Biochemist: The target is a DUF4154 domain-containing protein from Pseudomonadota, possibly just one domain: MQRKYTLGMLSLLSLVAFQANALAATSNQEMAAIAKIISLSKNIPAGDATFSVVYDPNSAESKADLESLKGLIGAGYKAPKHNFKLEEIPVSNIGSVSSKIIFMTEGLSAGDQAKALDKGVANQALTVTTSIPYVQSGNCVLGVDVGDNVNILMNGASYAKSKLDFDAAFKFMIKEI

The starting minibinder is: NNEDKIEKAWEMFDKYAEALKKAIEEAEESGDEDKEEEIEKLREIFQKIFLEFLKEFAKLQQQ

The predicted pose of the binder on its target:
């Protein structure tokens, strides 16, 4: 009887048990998926990259998601081609963003989502979220949800407007809608 | 050190992903009657491998 896969399965289950407080918050696996996708970008320079997290200070859900990103990124998040440095952006300050990576937290209104997308379009920046409905509505380019399956959605119209440039492998990782 | 482990893990994933990408491209070009079913099976394999690498990368980031 091979005991190795039994021990591996138990280890994976213990990790799932520690996510009980993550209502609508970005998970470790979701951040890793986002990091891998960003490594396929041709227009985000390698090295230190600002990871702008847009949030609504009046939304508890949005603030909880921001705190999750702060915990995941910490003082820096080591990704394949980048070291992400977190920038906290209350949505009222969206006009000050100059980064190529704009993360939209859970709990943003449709109007605030649209403001963040407009900024991404102006900057030719990737807009990304773990809130799939933002992508379905066309207010965000890329959405990542990792549960029992990996779900990576890209809104084709929002992508085209943002004038992004990704390696050809990108299309094998996403589902275009 | 964890930085080296993270880099090697991404390199290993890229090798698997490239192999699966080539298999999908060959199926698309084949003209075989079964190609749509084969491509879907290959995409499912890719998603399973990707999920396992995401779990491993998340562990390495948490230290």
């Amino acid at each position: 009887m091979q005991r190795k896969y039994t021990l591996g399965m138990l280890s994976l289950l213990s990790l799932v048990a520690f996510q009980a407080n993550a209502l609508a918050a970005t998970s470790n696996q979701e951040m890793a998926a986002i990091a891998k996708i960003i490594s396929l970008s041709k227009n985000i320079p390698a090295g230190d990259a600002t990871f702008s997290v847009v949030y609504d200070p009046n939304s508890a859900e949005s603030k909880a998601d921001l705190e999750s990103l702060k915990g995941l990124i910490g003082a820096g998040y080591k990704a394949p081609k980048h070291n992400f440095k977190l920038e906290e952006i209350p949505v009222s300050n969206i006009g000050s963003v100059s980064s190529k990576i704009i993360f939209m937290t859970e709990g943003l209104s449709a109007g605030d989502q649209a403001k963040a997308l407009d900024k991404g379009v102006a900057n030719q920046a990737l807009t990304v979220t773990t809130s799939i409905p933002y992508v379905q509505s066309g207010n965000c380019v890329l959405g990542v949800d990792v549960g029992d399956n990996v779900n990576i959605l890209m809104n084709g119209a929002s992508y085209a407007k943002s004038k992004l440039d990704f390696d050809a492998a990108f299309k094998f990782m996403i589902k275009e809608i | 050190n964890n930085e080296d482990k993270i880099e090697k893990a991404w390199e290993m994933f890229d090798k698997y992903a490239e192999a699966l990408k080539k298999a999908i491209e060959e199926a698309e070009e084949s003209g075989d009657e079964d190609k749509e079913e084969e491509i879907e099976k290959l995409r499912e394999i890719f998603q399973k491998i990707f999920l396992e690498f995401l779990k491993e990368f998340a562990k390495l980031q948490q230290q």

Where do they meet?

Structural biologist: Two binder helices cover a site that includes the target's helical Ala32, Ala33, Lys36, Phe172 and Met173, strand residues Val150 and Ile152, and a loop from Tyr77 to Pro80. All structures and binding effects here are computed, not measured, and may be mistaken.

Biochemist: The first trial changes the binder's tryptophan 10 to tyrosine and phenylalanine 50 to methionine. Trp10 touches target Lys36 and Pro80; Phe50 touches Ala33, Val150, Ile152 and Met173. Does the binder become less sticky?

Structural biologist: Yes, much less, by prediction. No reliable bound arrangement emerges, so contacts can't explain it.

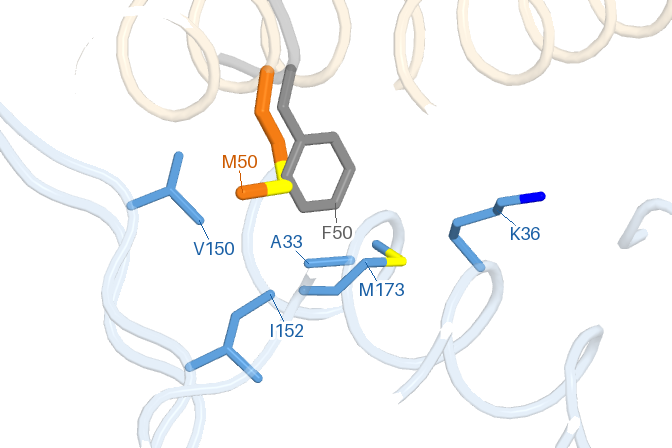
Phenylalanine 50 to methionine near target Val150, Ile152 and Met173, with the old side chain gray, the new orange and the target blue. Dashes in these pictures mark polar contacts in a single prediction; only those that persist from model to model count as bonds in the text.

Biochemist: Next, aspartate 14 to asparagine, arginine 43 to histidine and glutamine 47 to asparagine. Asp14 salt-bridges target Lys36, Arg43 grazes Phe172, and Gln47 brushes Val150 and Met173. Would this give a better binder?

Structural biologist: No, a worse one is predicted. His43 still grazes target Phe172, and Asn47 hydrogen-bonds to Val150's backbone. Asn14 hydrogen-bonds to Lys36, but losing the charge pairing may cost.

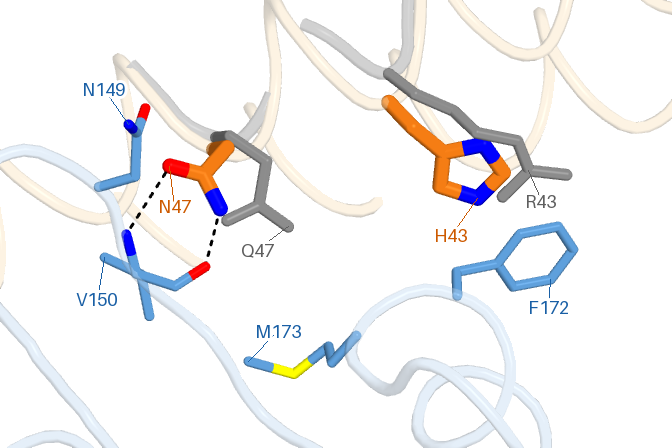
Glutamine 47 to asparagine and arginine 43 to histidine near target Val150 and Phe172.

Biochemist: Now tryptophan 10 to serine, lysine 21 to methionine and leucine 54 to valine. Trp10 meets target Lys36 and Pro80, Lys21 meets Phe172, and Leu54 meets Ala32, Ala33 and Val150. Gain, loss or neutral?

Structural biologist: A predicted gain, and the new baseline. Ser10 hydrogen-bonds to target Lys36, Met21 adds Ala169, and Val54 trades Ala32 for Gln29. Smaller side chains may let the helices settle, and methionine suits a nonpolar patch, but no change is isolated.

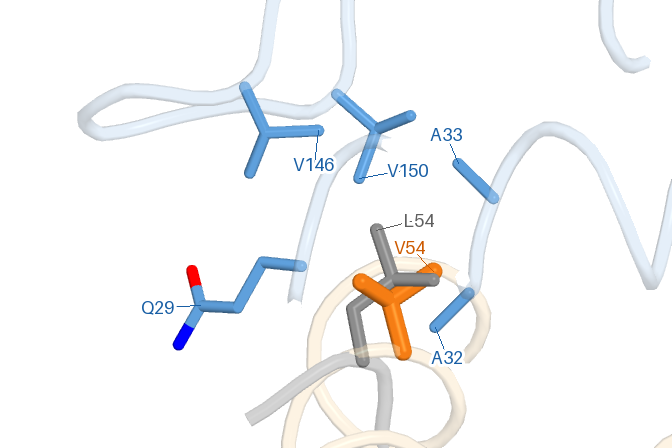
Leucine 54 to valine near target Gln29, Ala33 and Val150.

Biochemist: How would isoleucine 6 to leucine and arginine 43 to lysine alter the interaction? Ile6 rests on target Lys78, and Arg43 skims Phe172.

Structural biologist: They should strengthen it greatly, and both join the baseline. Leu6 keeps target Lys78, Lys43 has no stable partner, and Phe50 regains Ala33, lost in the previous trial. Leucine favors helices, but the contacts hardly explain so large an effect.

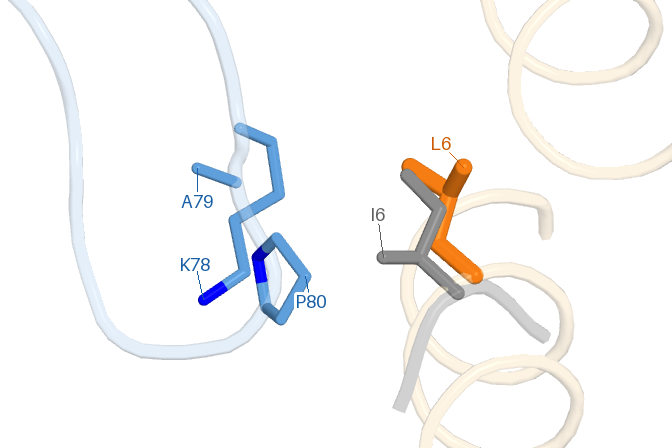
Isoleucine 6 to leucine beside target Lys78, Ala79 and Pro80.

Biochemist: Any benefit from isoleucine 24 to arginine and glutamine 62 to alanine? Ile24 lies against target Phe172, and Gln62 grazes Asn28.

Structural biologist: None; they are a large predicted liability, so the baseline stays. Arg24 still meets target Phe172, while Ala62 loses touch. A charge may suit that hydrophobic spot poorly.

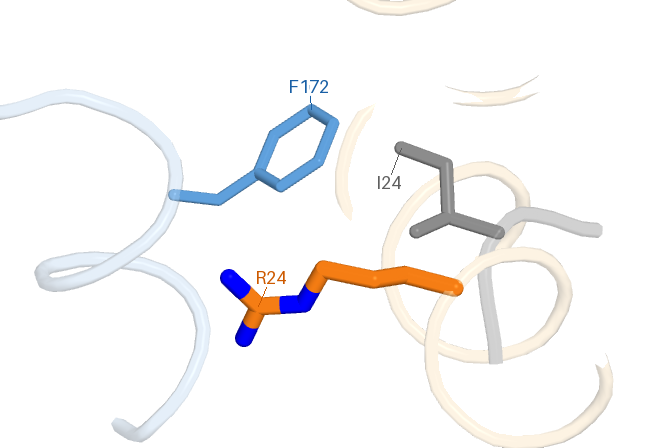
Isoleucine 24 to arginine beside target Phe172.

Biochemist: Take glutamate 7 to valine and leucine 51 to phenylalanine. Glu7 has no lasting partner; Leu51 touches target Asn149 and Val150. Less sticky?

Structural biologist: No, about equally sticky in the prediction, so neither is kept. Val7 stays unengaged, and Phe51 adds target Asp148. This loop edge seems to accept bulk without rewarding it.

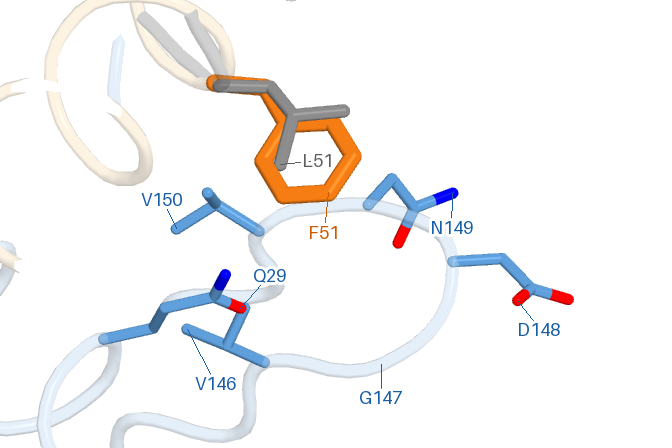
Leucine 51 to phenylalanine near target Asp148, Asn149 and Val150.

Biochemist: Would phenylalanine 57 to methionine and glutamine 61 to lysine give a better binder? Phe57 contacts target Ala32, Tyr77, Ala79 and Pro80. Gln61 touches Tyr77 and hydrogen-bonds to Lys78's backbone.

Structural biologist: No, a far worse one is expected. Both keep their partners, so the cause is unclear. Flexible methionine may fit less snugly than a flat ring, or Lys61 may dislike the charge of target Lys78.

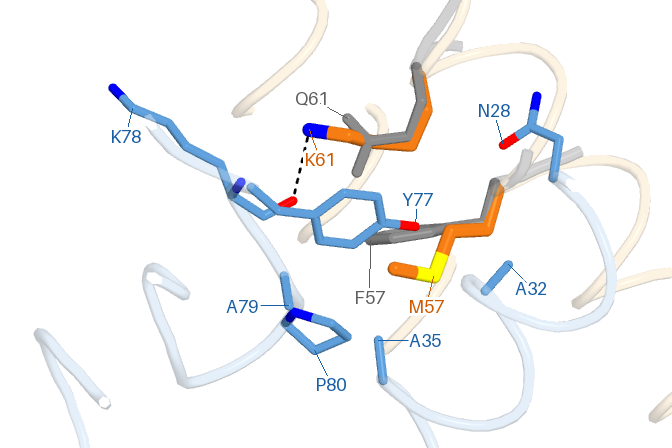
Phenylalanine 57 to methionine and glutamine 61 to lysine near target Ala32, Tyr77, Lys78 and Pro80.

Biochemist: How would you label glutamate 33 to aspartate, glutamate 36 to proline and lysine 59 to alanine? None of these binder residues steadily touches the target.

Structural biologist: Neutral, as computed, and not carried forward. The replacements also stay off the interface, which probably explains it.

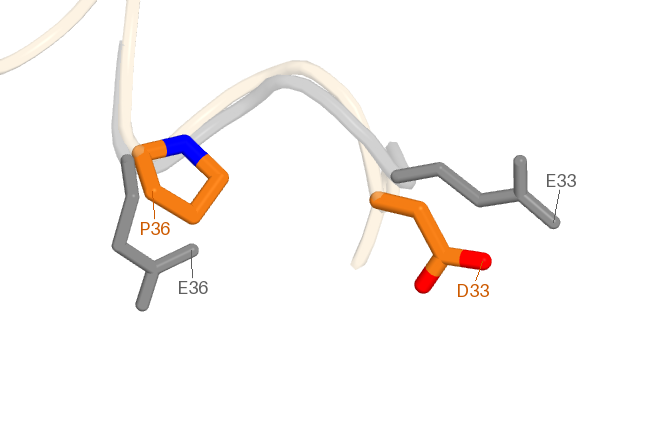
Glutamate 33 to aspartate and glutamate 36 to proline, with no target residue close enough to draw.

Biochemist: What would glutamate 11 to aspartate do, together with leucine 51 to phenylalanine? Glu11 has no regular partner, and Leu51 sits on target Asn149 and Val150.

Structural biologist: Predicted binding hardly moves, nor does the baseline. Asp11 stays free, and Phe51 again reaches target Asp148, apparently for no profit.

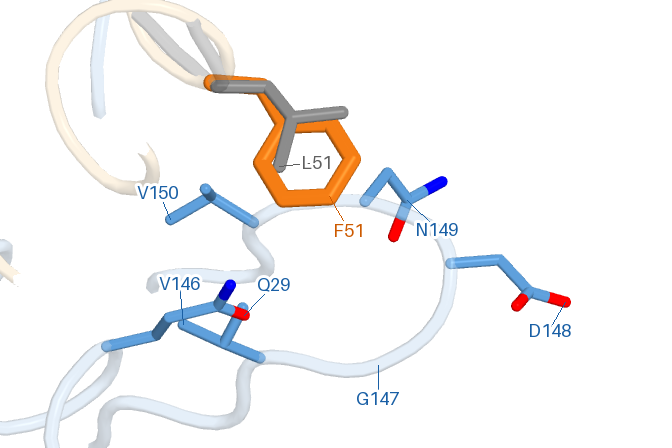
Leucine 51 to phenylalanine beside target Asp148, Asn149 and Val150.

Biochemist: Any benefit from glutamate 3 to aspartate, leucine 51 to valine and phenylalanine 57 to tyrosine? Glu3 touches target Lys78, Leu51 touches Asn149 and Val150, and Phe57 bridges Ala32 and the Tyr77 loop.

Structural biologist: No predicted benefit or harm, so none is kept. Asp3 only brushes target Lys78, and Val51 keeps both partners. Tyr57 gives up Tyr77 but hydrogen-bonds to Lys78's backbone. Retaining the ring may preserve the fit.

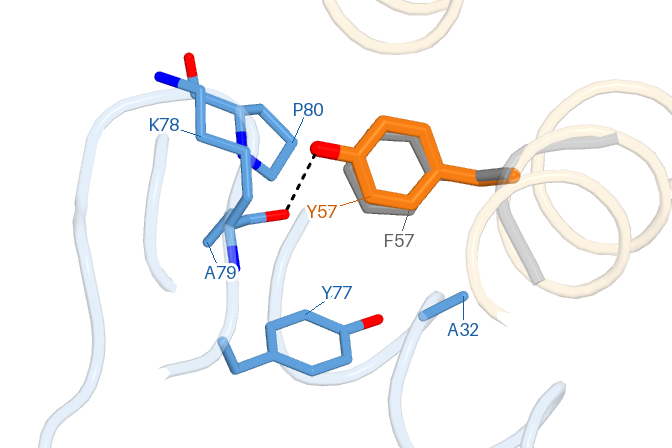
Phenylalanine 57 to tyrosine near target Ala32, Lys78 and Pro80.

Biochemist: Consider methionine 21 to leucine, phenylalanine 57 to leucine and glutamine 62 to glutamate. Met21 covers target Ala169 and Phe172, Phe57 spans Ala32 and the Tyr77 loop, and Gln62 skims Asn28. Less sticky?

Structural biologist: Yes, far less in the model. Leu21 swaps target Ala169 for Ala168, Glu62 still skims Asn28, and Leu57 loses Tyr77 and Ala79. The missing ring is a plausible cause.

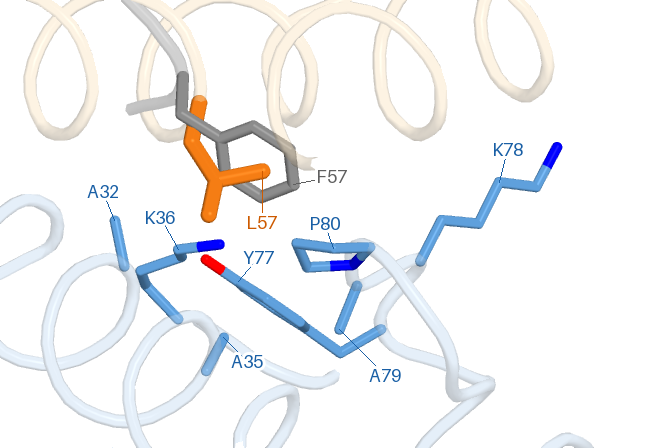
Phenylalanine 57 to leucine near target Ala32, Tyr77, Ala79 and Pro80.

Biochemist: Would methionine 21 to alanine with phenylalanine 57 to leucine improve on the baseline? The old residues have those same partners.

Structural biologist: No, predicted binding is much worse. Ala21 loses target Ala169, Ile24 and Gln47 release Phe172, and Leu57 again misses Tyr77 and Ala79. Packing probably suffers at both ends of the site.

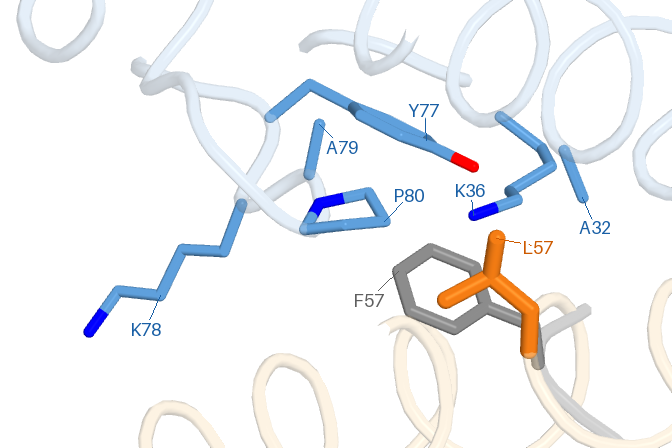
Phenylalanine 57 to leucine between target Ala32 and the loop from Tyr77 to Pro80.

Biochemist: Gain, loss or neutral for glutamine 61 to methionine and glutamine 62 to alanine? Gln61 meets target Tyr77 and Lys78's backbone; Gln62 grazes Asn28.

Structural biologist: A predicted loss. Ala62 still grazes target Asn28. Met61 keeps Tyr77 but cannot donate the hydrogen bond to Lys78, a likely cost.

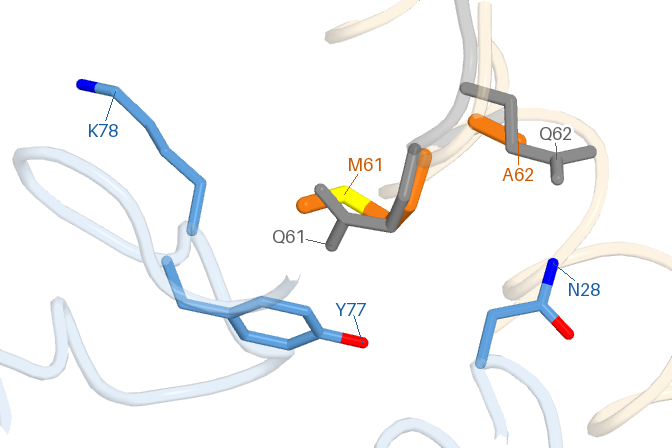
Glutamine 61 to methionine and glutamine 62 to alanine near target Asn28, Tyr77 and Lys78.

Biochemist: How would leucine 6 to methionine, phenylalanine 50 to arginine and leucine 51 to alanine affect things? Leu6 touches target Lys78; Phe50 touches Ala33, Lys36, Val150, Ile152 and Met173; Leu51 touches Asn149 and Val150.

Structural biologist: They are expected to weaken binding. Met6 keeps target Lys78, and Ala51 only skims Val150. Arg50 hydrogen-bonds to the backbones of Val150 and Met173 but loses Ala33 and Lys36. Those bonds may not repay putting a charge in a greasy patch.

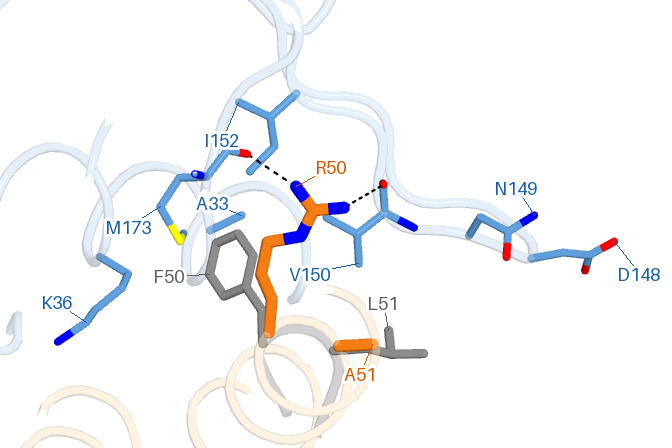
Phenylalanine 50 to arginine and leucine 51 to alanine near target Val150, Ile152 and Met173.

Biochemist: Any benefit from glutamine 47 to arginine and alanine 58 to leucine? Gln47 hydrogen-bonds to target Phe172's backbone, and Ala58 sits against Asn28 and Gln29.

Structural biologist: None; the predicted harm is large. Arg47 loses that bond. Leu58 adds target Ala32, but Leu51 leaves Asn149 and Val54 leaves Val150, suggesting that the bulk displaces the helix.

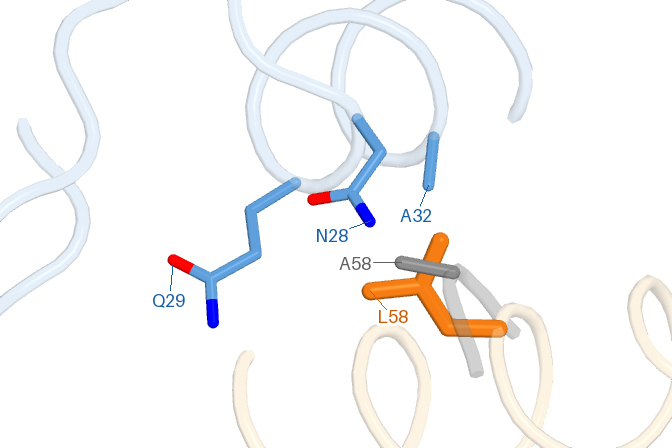
Alanine 58 to leucine near target Asn28, Gln29 and Ala32.

Biochemist: And leucine 6 to glutamate with alanine 58 to asparagine? Leu6 leans on target Lys78, and Ala58 on Asn28 and Gln29. Less sticky?

Structural biologist: Yes, much less, as modelled. Glu6 only grazes target Lys78 despite its opposite charge. Asn58 hydrogen-bonds to Asn28's backbone, but Gln47, Leu51 and Val54 lose contacts, again suggesting crowding at position 58.

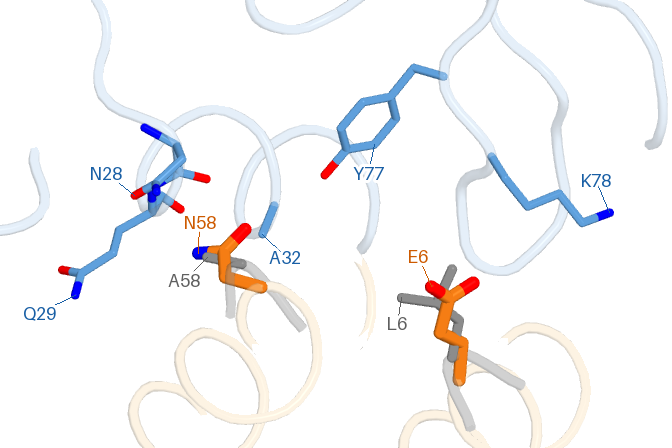
Alanine 58 to asparagine and leucine 6 to glutamate near target Asn28, Gln29 and Lys78.

Biochemist: Which design is best overall?

Structural biologist: The fourth trial's, carrying Leu6, Ser10, Met21, Lys43 and Val54. It has a confidently modelled interface and is predicted to bind far better than the start: NNEDKLEKASEMFDKYAEALMKAIEEAEESGDEDKEEEIEKLKEIFQKIFLEFVKEFAKLQQQ

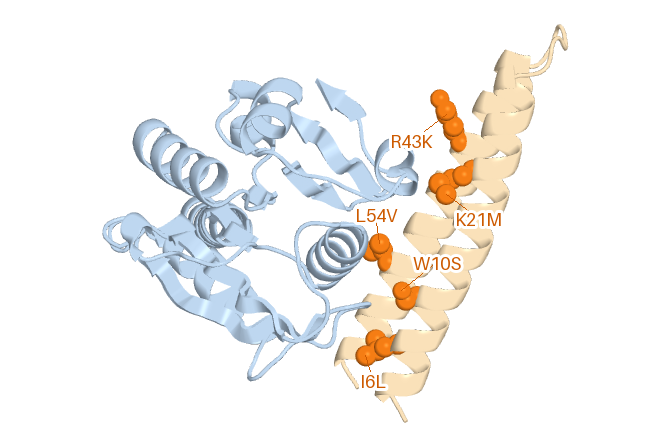
The final complex, with the target pale blue, the binder pale orange and side chains that differ from the start as orange spheres.

Biochemist: So what does this target want?

Structural biologist: Changes always come in groups, so individual preferences are inferred. The predictions favor a nonpolar core: binder Phe50 and Val54 over target Ala33 and Val150, Met21 and Ile24 against Phe172, Leu6 along Lys78, and an aromatic ring at 57 beside Pro80. Around it, they favor binder Asp14 and Ser10 engaging target Lys36, with Gln47 and Gln61 hydrogen-bonding to the target's backbone. Binder position 51 accepts valine, leucine or phenylalanine, while 58 seems best kept small. They argue against charges at binder positions 6, 24 and 50, losing the ring at 57, and trading close packing for an extra hydrogen bond.